The target is a sigma factor-like helix-turn-helix DNA-binding protein from Subdoligranulum.

Target sequence: MGDTQARRAWLNRYRQAIKQENALCARIEQATAPPVEWREQLALQVAQGLAIRREIEKAIEALPDAMQICVLRYRFLACMTTKQTAQRLGYTAGQINRIQADGLDALTVPEVQE

Starting minibinder: MAFFSRKAKSTDPESVDRVLDEADEFLDENPGEPVLVRITFPEPGEIPPSLLDRIRERLARNGYRERLEELGVHPNLDSPDPDSQIINIQLAPA

A model of the two together, with the target as the first chain:
């Protein structure tokens, strides 16, 4: 996996954490008497998601270009599609793709991921 | 973590306030535990930033300023509509 693909995968960890949190929340909502252990599981899942988000925020905020910061925050923290990001910022999808690629190239990913 | 989730009828401030009235009661019942409050919406669409500001101000007025860890909008990844969004409010124990 190339550096750009590895950086994209690293940023996508927050989306995966949201998916896991949502699945647990849905399970709790659908249960008549959810197990007490699910409260503990939810606390751990939420804490993990917040830690991942903070790590990603720190890496994005270190970028030198304000538009790269903005695009990566929409794409990987707000989890918007390229089209949604383009509409929000008044750009074309091609412009967003170029800004994102430049941001990924400049991104410093921590060597230790825990 | 205690979990409270409700669907607001719309992003109108009055509709969200009615959900938050119920959330306030839930928070009072769970003062020693972290709480996740989730607000969902029946219609797809972007949640206005002004609504998040209003919620933040309300939580502060009601004494939850120091408990508030996160107030944010997440895409509803379980919805087939890509514009569907949810509001998550994460609160620390009192």
């Amino acid at each position: 996996m190339g550096d750009t693909q590895a950086r994209r995968a690293w940023l996508n960890r927050y989306r995966q954490a949201i998916k896991q949190e949502n699945a647990l929340c849905a399970r709790i909502e659908q249960a008549t008497a959810p197990p007490v252990e699910w409260r503990e599981q939810l606390a751990l899942q939420v804490a993990q998601g917040l830690a991942i988000r903070r790590e990603i925020e720190k890496a994005i905020e270190a970028l030198p270009d304000a538009m790269q910061i903005c695009v990566l925050r929409y794409r990987f923290l707000a989890c918007m599609t390229t089209k949604q990001t383009a509409q929000r910022l008044g750009y074309t999808a091609g412009q967003i793709n170029r800004i994102q690629a430049d941001g990924l190239d400049a991104l410093t990913v921590p060597e230790v991921q825990e | 973590m205690a979990f409270f989730s409700r669907k607001a009828k719309s992003t109108d401030p009055e509709s969200v306030d009615r959900v938050l009235d119920e959330a306030d009661e839930f928070l009072d019942e769970n003062p020693g535990e972290p709480v996740l409050v989730r607000i969902t919406f029946p219609e797809p669409g972007e949640i206005p930033p002004s609504l998040l500001d209003r919620i933040r101000e309300r939580l502060a007025r009601n004494g939850y300023r120091e408990r508030l860890e996160e107030l944010g909008v997440h895409p509803n990844l379980d919805s087939p509509d890509p514009d569907s969004q949810i509001i998550n409010i994460q609160l620390a124990p009192a």

All structures and effects here are computed, not measured, and each outcome comes from comparing predicted interfaces.

## Variant 1

In the starting design, Ser5 hydrogen-bonds to the target's Glu29, while Arg38 forms a salt bridge with its Glu21 and a hydrogen bond with its Asn22. What follows from changing serine 5 to aspartate and arginine 38 to threonine?

Result: The pair is predicted to be very damaging, leaving no reliable binding pose. Adding negative charge and removing positive charge probably both suit these glutamates poorly.

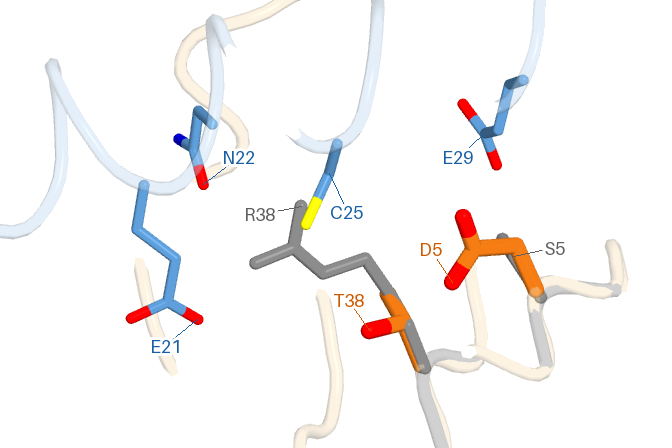
Serine 5 to aspartate and arginine 38 to threonine near the target's Glu21, Asn22 and Glu29, with old side chains gray, new ones orange and target residues blue. Dashes in these pictures mark polar contacts in a single prediction; a bond that most other predictions lack is treated as absent in the text.

## Variant 2

The binder's Arg38 contacts the target's Glu21 and Asn22. What does arginine 38 to methionine do alone?

Result: Binding is predicted to be much weaker, with the pose uncertain. Methionine is long but uncharged, so arginine's charge and hydrogen bonding likely matter.

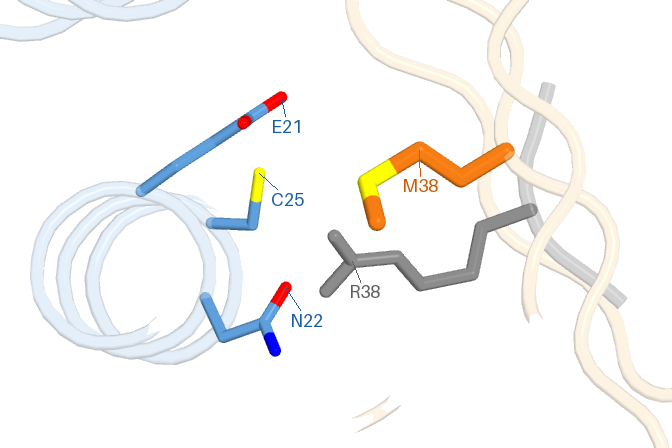
Arginine 38 to methionine beside the target's Glu21, Asn22 and Cys25.

## Variant 3

Phe3 rests against the target's Cys25, Ile28, Glu29 and Leu42. Binder Ala2 grazes target Arg39, and binder Leu36 grazes target Glu21, Cys25 and Val46. How do alanine 2 to leucine, phenylalanine 3 to methionine and leucine 36 to glutamate fare?

Result: They are predicted to impair binding, and the binder cannot be placed reliably. Losing the ring, or putting an acid near the target's Glu21, could be responsible.

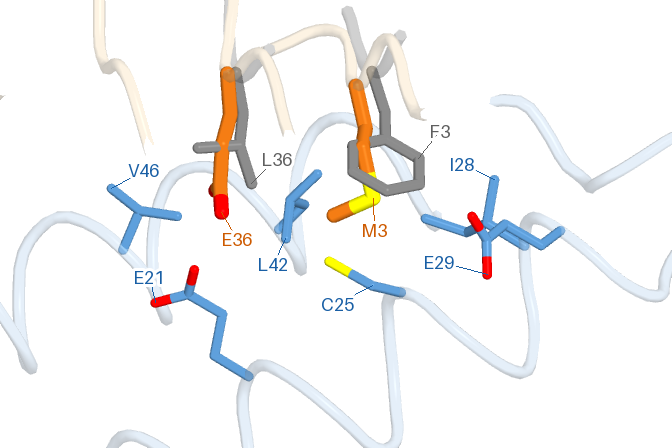
Phenylalanine 3 to methionine and leucine 36 to glutamate near the target's Glu21, Cys25, Ile28 and Leu42.

## Variant 4

Binder Asp78 brushes the target's Asn22, while binder Gln85 and Leu91 make no lasting contact. What comes of aspartate 78 to glutamate, glutamine 85 to glutamate and leucine 91 to isoleucine?

Result: This variant is expected to be a weaker binder, with no dependable pose. The sparse original contacts do not explain why.

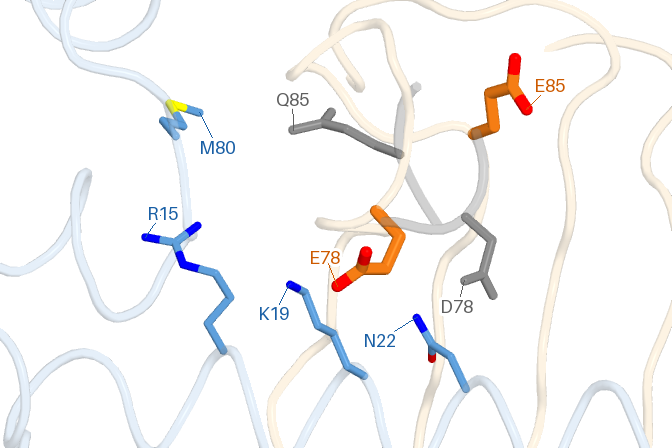
Aspartate 78 to glutamate and glutamine 85 to glutamate, with the target's Arg15, Lys19, Asn22 and Met80.

## Variant 5

Binder Arg38 pairs with the target's Glu21, and loop residue Leu77 leans on the target's Ile18. What about arginine 38 to tryptophan with leucine 77 to valine?

Result: The combination is predicted to be damaging, and its placement is unclear. Tryptophan cannot form the salt bridge, and the shorter valine may not reach the target's Ile18.

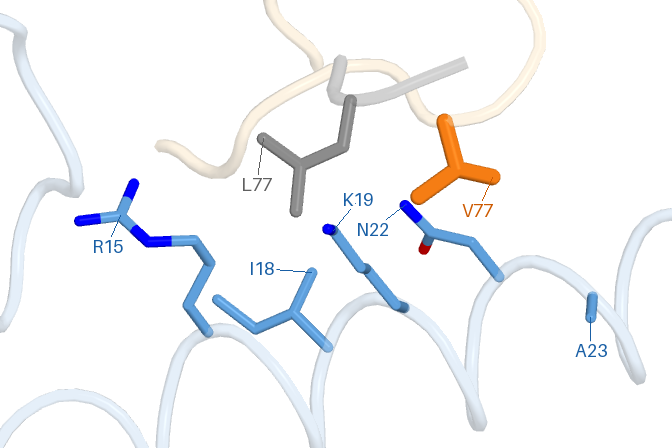
Leucine 77 to valine near the target's Ile18, Lys19 and Asn22.

## Variant 6

Binder Glu46 forms a salt bridge with the target's Arg88, binder Gly63 has no steady contact, and binder Leu77 meets the target's Ile18. What is the effect of glutamate 46 to lysine, glycine 63 to lysine and leucine 77 to proline?

Result: Together they are predicted to impair binding severely, and no trustworthy pose emerges. Charge repulsion from the target's Arg88 or distortion of the binder's loops could contribute.

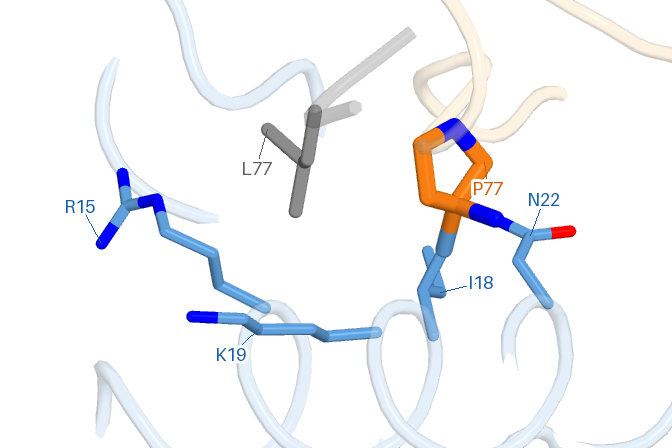
Leucine 77 to proline near the target's Arg15, Ile18 and Lys19.

## Variant 7

The binder's Arg38 and Glu70 form salt bridges with the target's Glu21 and Arg54 respectively, and its Asp78 lightly touches target Asn22. What happens with arginine 38 to leucine, glutamate 70 to arginine and aspartate 78 to asparagine?

Result: The variant is predicted to bind more weakly, in an unresolved orientation. Removing complementary charges is a likely cause. The starting design remains the current lead.

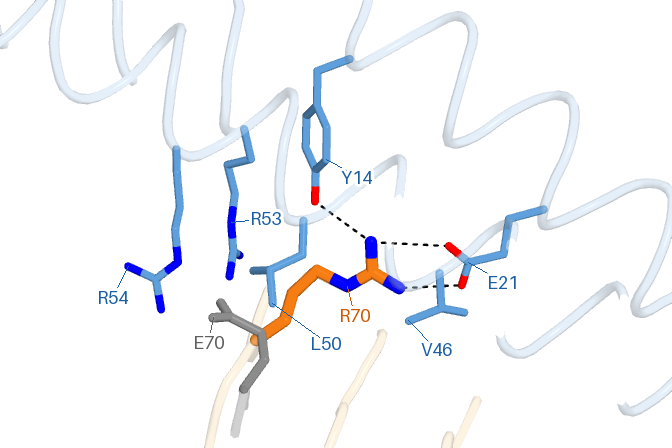
Glutamate 70 to arginine near the target's Leu50, Arg53 and Arg54.

## Variant 8

Asp83 sits in a binder loop without lasting target contact. What does aspartate 83 to leucine do?

Result: It is predicted to be highly advantageous and is carried into the current lead. Leu83 only skims the target's Met80 and Arg88. Binder His74 gains packing and a hydrogen bond with target Glu21, while binder Met1 and Glu33 lose their polar links to target Arg39. A nonpolar side chain may settle more easily beside the target's methionine, though such light contact does not fully explain the gain.

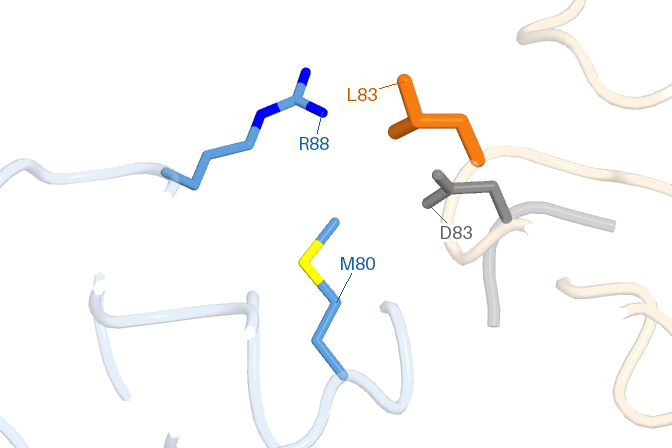
Aspartate 83 to leucine beside the target's Met80 and Arg88.

## Variant 9

On the binder's last strand, Asn88 hydrogen-bonds to the target's Glu21 and Gln90 lies against its Val46. Binder Ala94 makes no steady contact. How do asparagine 88 to tryptophan, glutamine 90 to methionine and alanine 94 to lysine compare with the current lead?

Result: This variant is predicted to bind far more tightly and becomes the current lead. Trp88 keeps the hydrogen bond while covering the target's Glu21, Cys25, Leu42 and Val46. Met90 lies over the target's Ala43 and Ala47, and Lys94 stays out of contact. Burying this largely nonpolar helical surface probably helps, though the replacements' shares are unknown. Binder Arg38 also switches from target Glu21 to Glu29, which binder Ser5 releases.

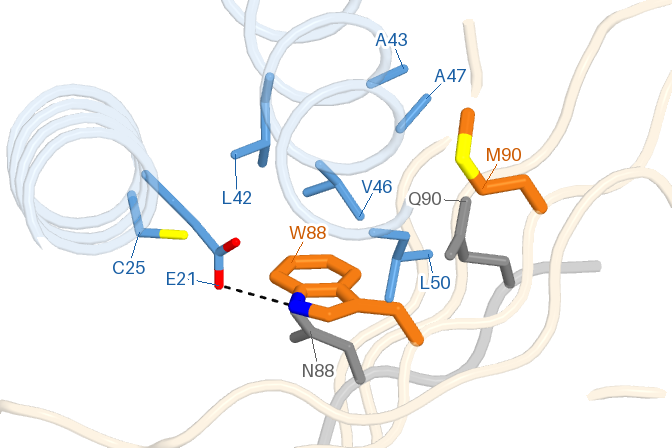
Asparagine 88 to tryptophan and glutamine 90 to methionine near the target's Glu21, Leu42, Ala43, Val46 and Ala47.

## Variant 10

Binder Pro82 touches the target's Met80 and Gln84, Trp88 covers the patch around target Glu21, and Met90 lies on target Ala43 and Ala47. What follows from proline 82 to serine, tryptophan 88 to asparagine and methionine 90 to tyrosine?

Result: Much weaker binding is predicted. The pose shifts, Ser82 loses contact, and Asn88 only brushes the target's Glu21 and Asn22. Tyr90 hydrogen-bonds to target Glu21 and meets target Val46 and Leu50, but apparently cannot offset the lost packing.

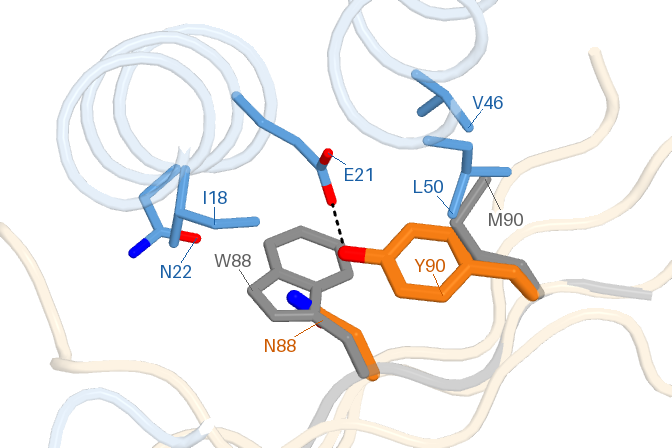
Tryptophan 88 to asparagine and methionine 90 to tyrosine near the target's Glu21, Val46 and Leu50.

## Variant 11

Binder Tyr64 has no steady target contact, and binder Leu77 now touches the target's Ile18 and Lys19. What do tyrosine 64 to arginine and leucine 77 to tryptophan bring?

Result: The pair is predicted to improve binding, and both join the current lead. Trp77 spreads across the target's Arg15, Ile18, Lys19 and Asn22, while Arg64 makes no lasting contact. The broad ring plausibly suits the isoleucine and the long stems of the basic residues, although it is not tested alone.

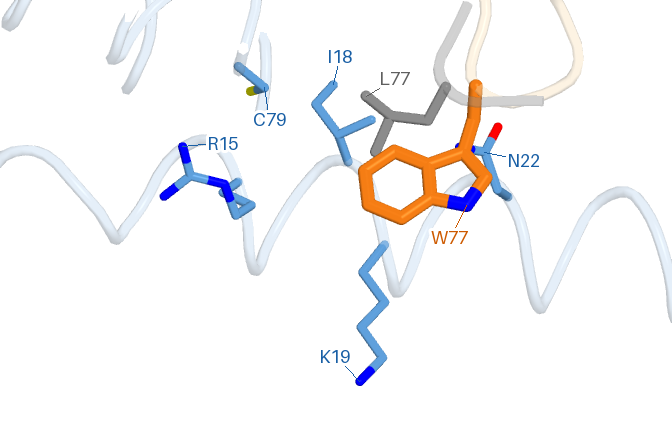
Leucine 77 to tryptophan beside the target's Arg15, Ile18, Lys19 and Asn22.

## Variant 12

Binder Trp88 hydrogen-bonds to the target's Glu21 and rests on its Cys25, Leu42 and Val46. How does tryptophan 88 to arginine fare?

Result: It is predicted to be very damaging. In a shifted pose, Arg88 of the binder forms a salt bridge with target Glu21 and touches target Ile18, but leaves the nonpolar patch. As asparagine also suggests, a polar partner for the glutamate seems insufficient without the ring's packing.

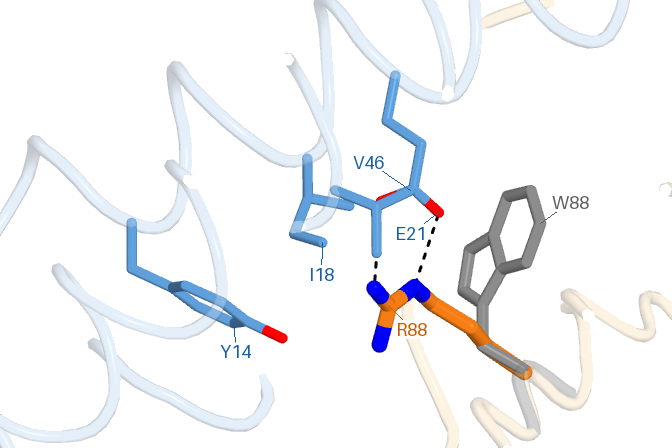
Tryptophan 88 to arginine near the target's Ile18, Glu21 and Val46.

## Variant 13

Binder Met1 makes a backbone hydrogen bond to the target's Arg39 and nestles against it and Ala43. Binder Phe3 touches target Arg39 and Leu42, and binder Arg38 pairs with target Glu29. What about methionine 1 to tyrosine, phenylalanine 3 to asparagine and arginine 38 to lysine?

Result: A far weaker binder is expected, with no credible pose. Lysine keeps the charge, so lost packing at the binder's tip or arginine's particular geometry may matter.

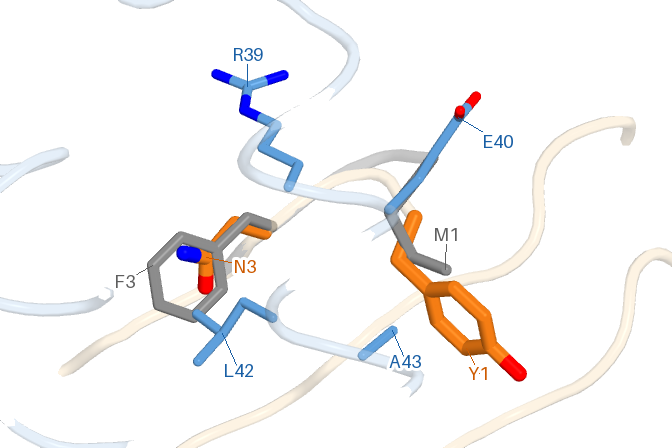
Methionine 1 to tyrosine and phenylalanine 3 to asparagine near the target's Arg39, Leu42 and Ala43.

## Variant 14

The binder's Met1 and Phe3 cover the target's Arg39, Leu42 and Ala43, and its Pro82 meets target Met80. What results from methionine 1 to phenylalanine, phenylalanine 3 to isoleucine and proline 82 to serine?

Result: These are predicted to impair binding sharply, leaving the arrangement in doubt. Binder positions 1 and 3 stay nonpolar, so their shape, or the lost proline, may be responsible.

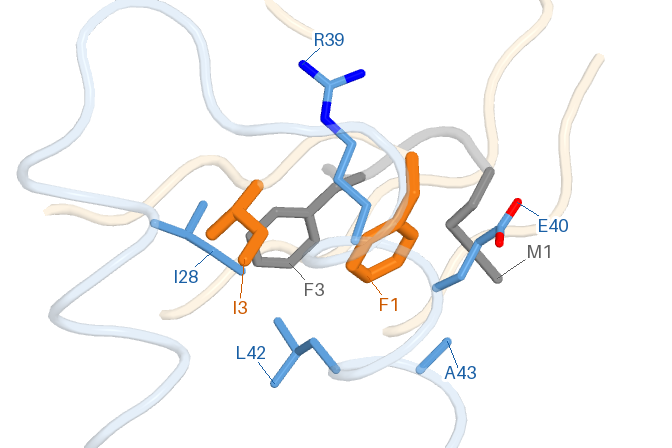
Methionine 1 to phenylalanine and phenylalanine 3 to isoleucine near the target's Arg39, Leu42 and Ala43.

## Variant 15

Binder Glu70 touches the target's Leu50 and pairs with its Arg54, while binder Met90 covers target Ala43 and Ala47. What do glutamate 70 to tyrosine and methionine 90 to glutamate do?

Result: The variant is predicted to bind much more weakly, and cannot be positioned with confidence. Losing a salt bridge and placing a charge against alanines are both plausible costs.

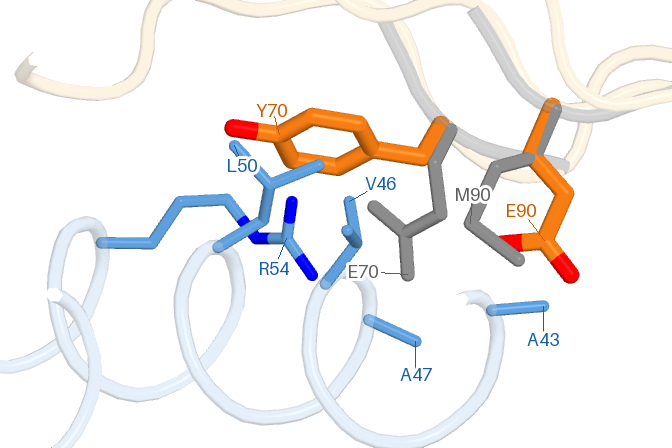
Glutamate 70 to tyrosine and methionine 90 to glutamate near the target's Ala43, Ala47, Leu50 and Arg54.

## Variant 16

Binder His74 sits among the target's Tyr14, Ile18, Glu21, Gly49 and Leu50, hydrogen-bonding to Glu21 and the Leu50 backbone. Binder Leu83 now rests on target Tyr74, Met80 and Arg88, and binder Met1 holds target Arg39 and Ala43. What is the effect of methionine 1 to leucine, histidine 74 to serine and leucine 83 to aspartate?

Result: The set is predicted to be severely damaging. Leu1 keeps only packing with target Arg39, Ser74 just grazes target Tyr14 and Ile18, and Asp83 skims target Gln84. Serine is probably too small for the histidine's niche, and aspartate undoes an earlier gain.

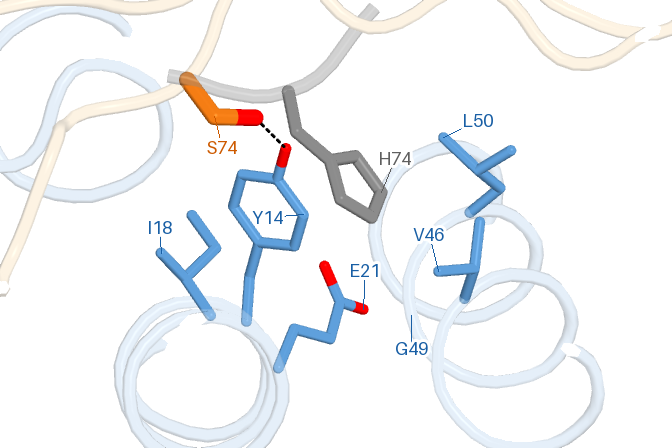
Histidine 74 to serine near the target's Tyr14, Ile18, Glu21 and Leu50.

## What the target wants

The best design is variant 11, predicted to bind far more tightly than the start. It carries Arg64, Trp77, Leu83, Trp88, Met90 and Lys94.

Final sequence: MAFFSRKAKSTDPESVDRVLDEADEFLDENPGEPVLVRITFPEPGEIPPSLLDRIRERLARNGRRERLEELGVHPNWDSPDPLSQIIWIMLAPK

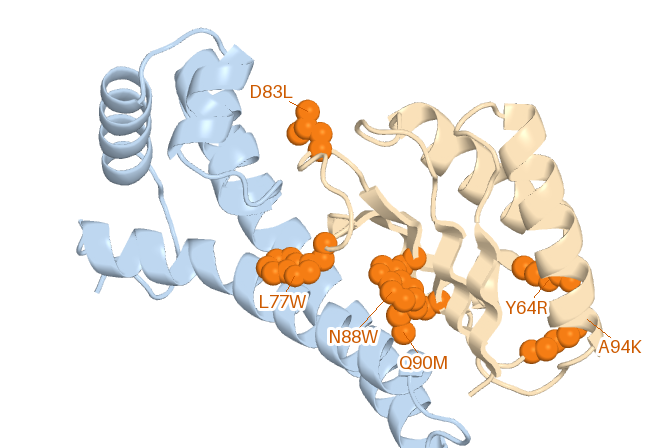
The final complex, with the target pale blue, the binder pale orange and side chains that differ from the start as orange spheres.

The predictions favor broad packing supported by polar contacts. Single replacements give the clearest evidence: binder position 88 favors tryptophan, which both hydrogen-bonds to target Glu21 and covers the neighboring nonpolar patch; position 83 favors leucine near target Met80; and position 38 favors arginine facing the target's glutamates.

Grouped replacements suggest keeping the binder's His74 in the niche by target Tyr14, Trp77 over target Ile18, Met90 over the target's alanines, Glu70 opposite target Arg54, and Met1 and Phe3 around target Arg39. The predictions argue against shrinking these side chains, removing or reversing paired charges, and putting charge on the nonpolar patches, even to gain a salt bridge.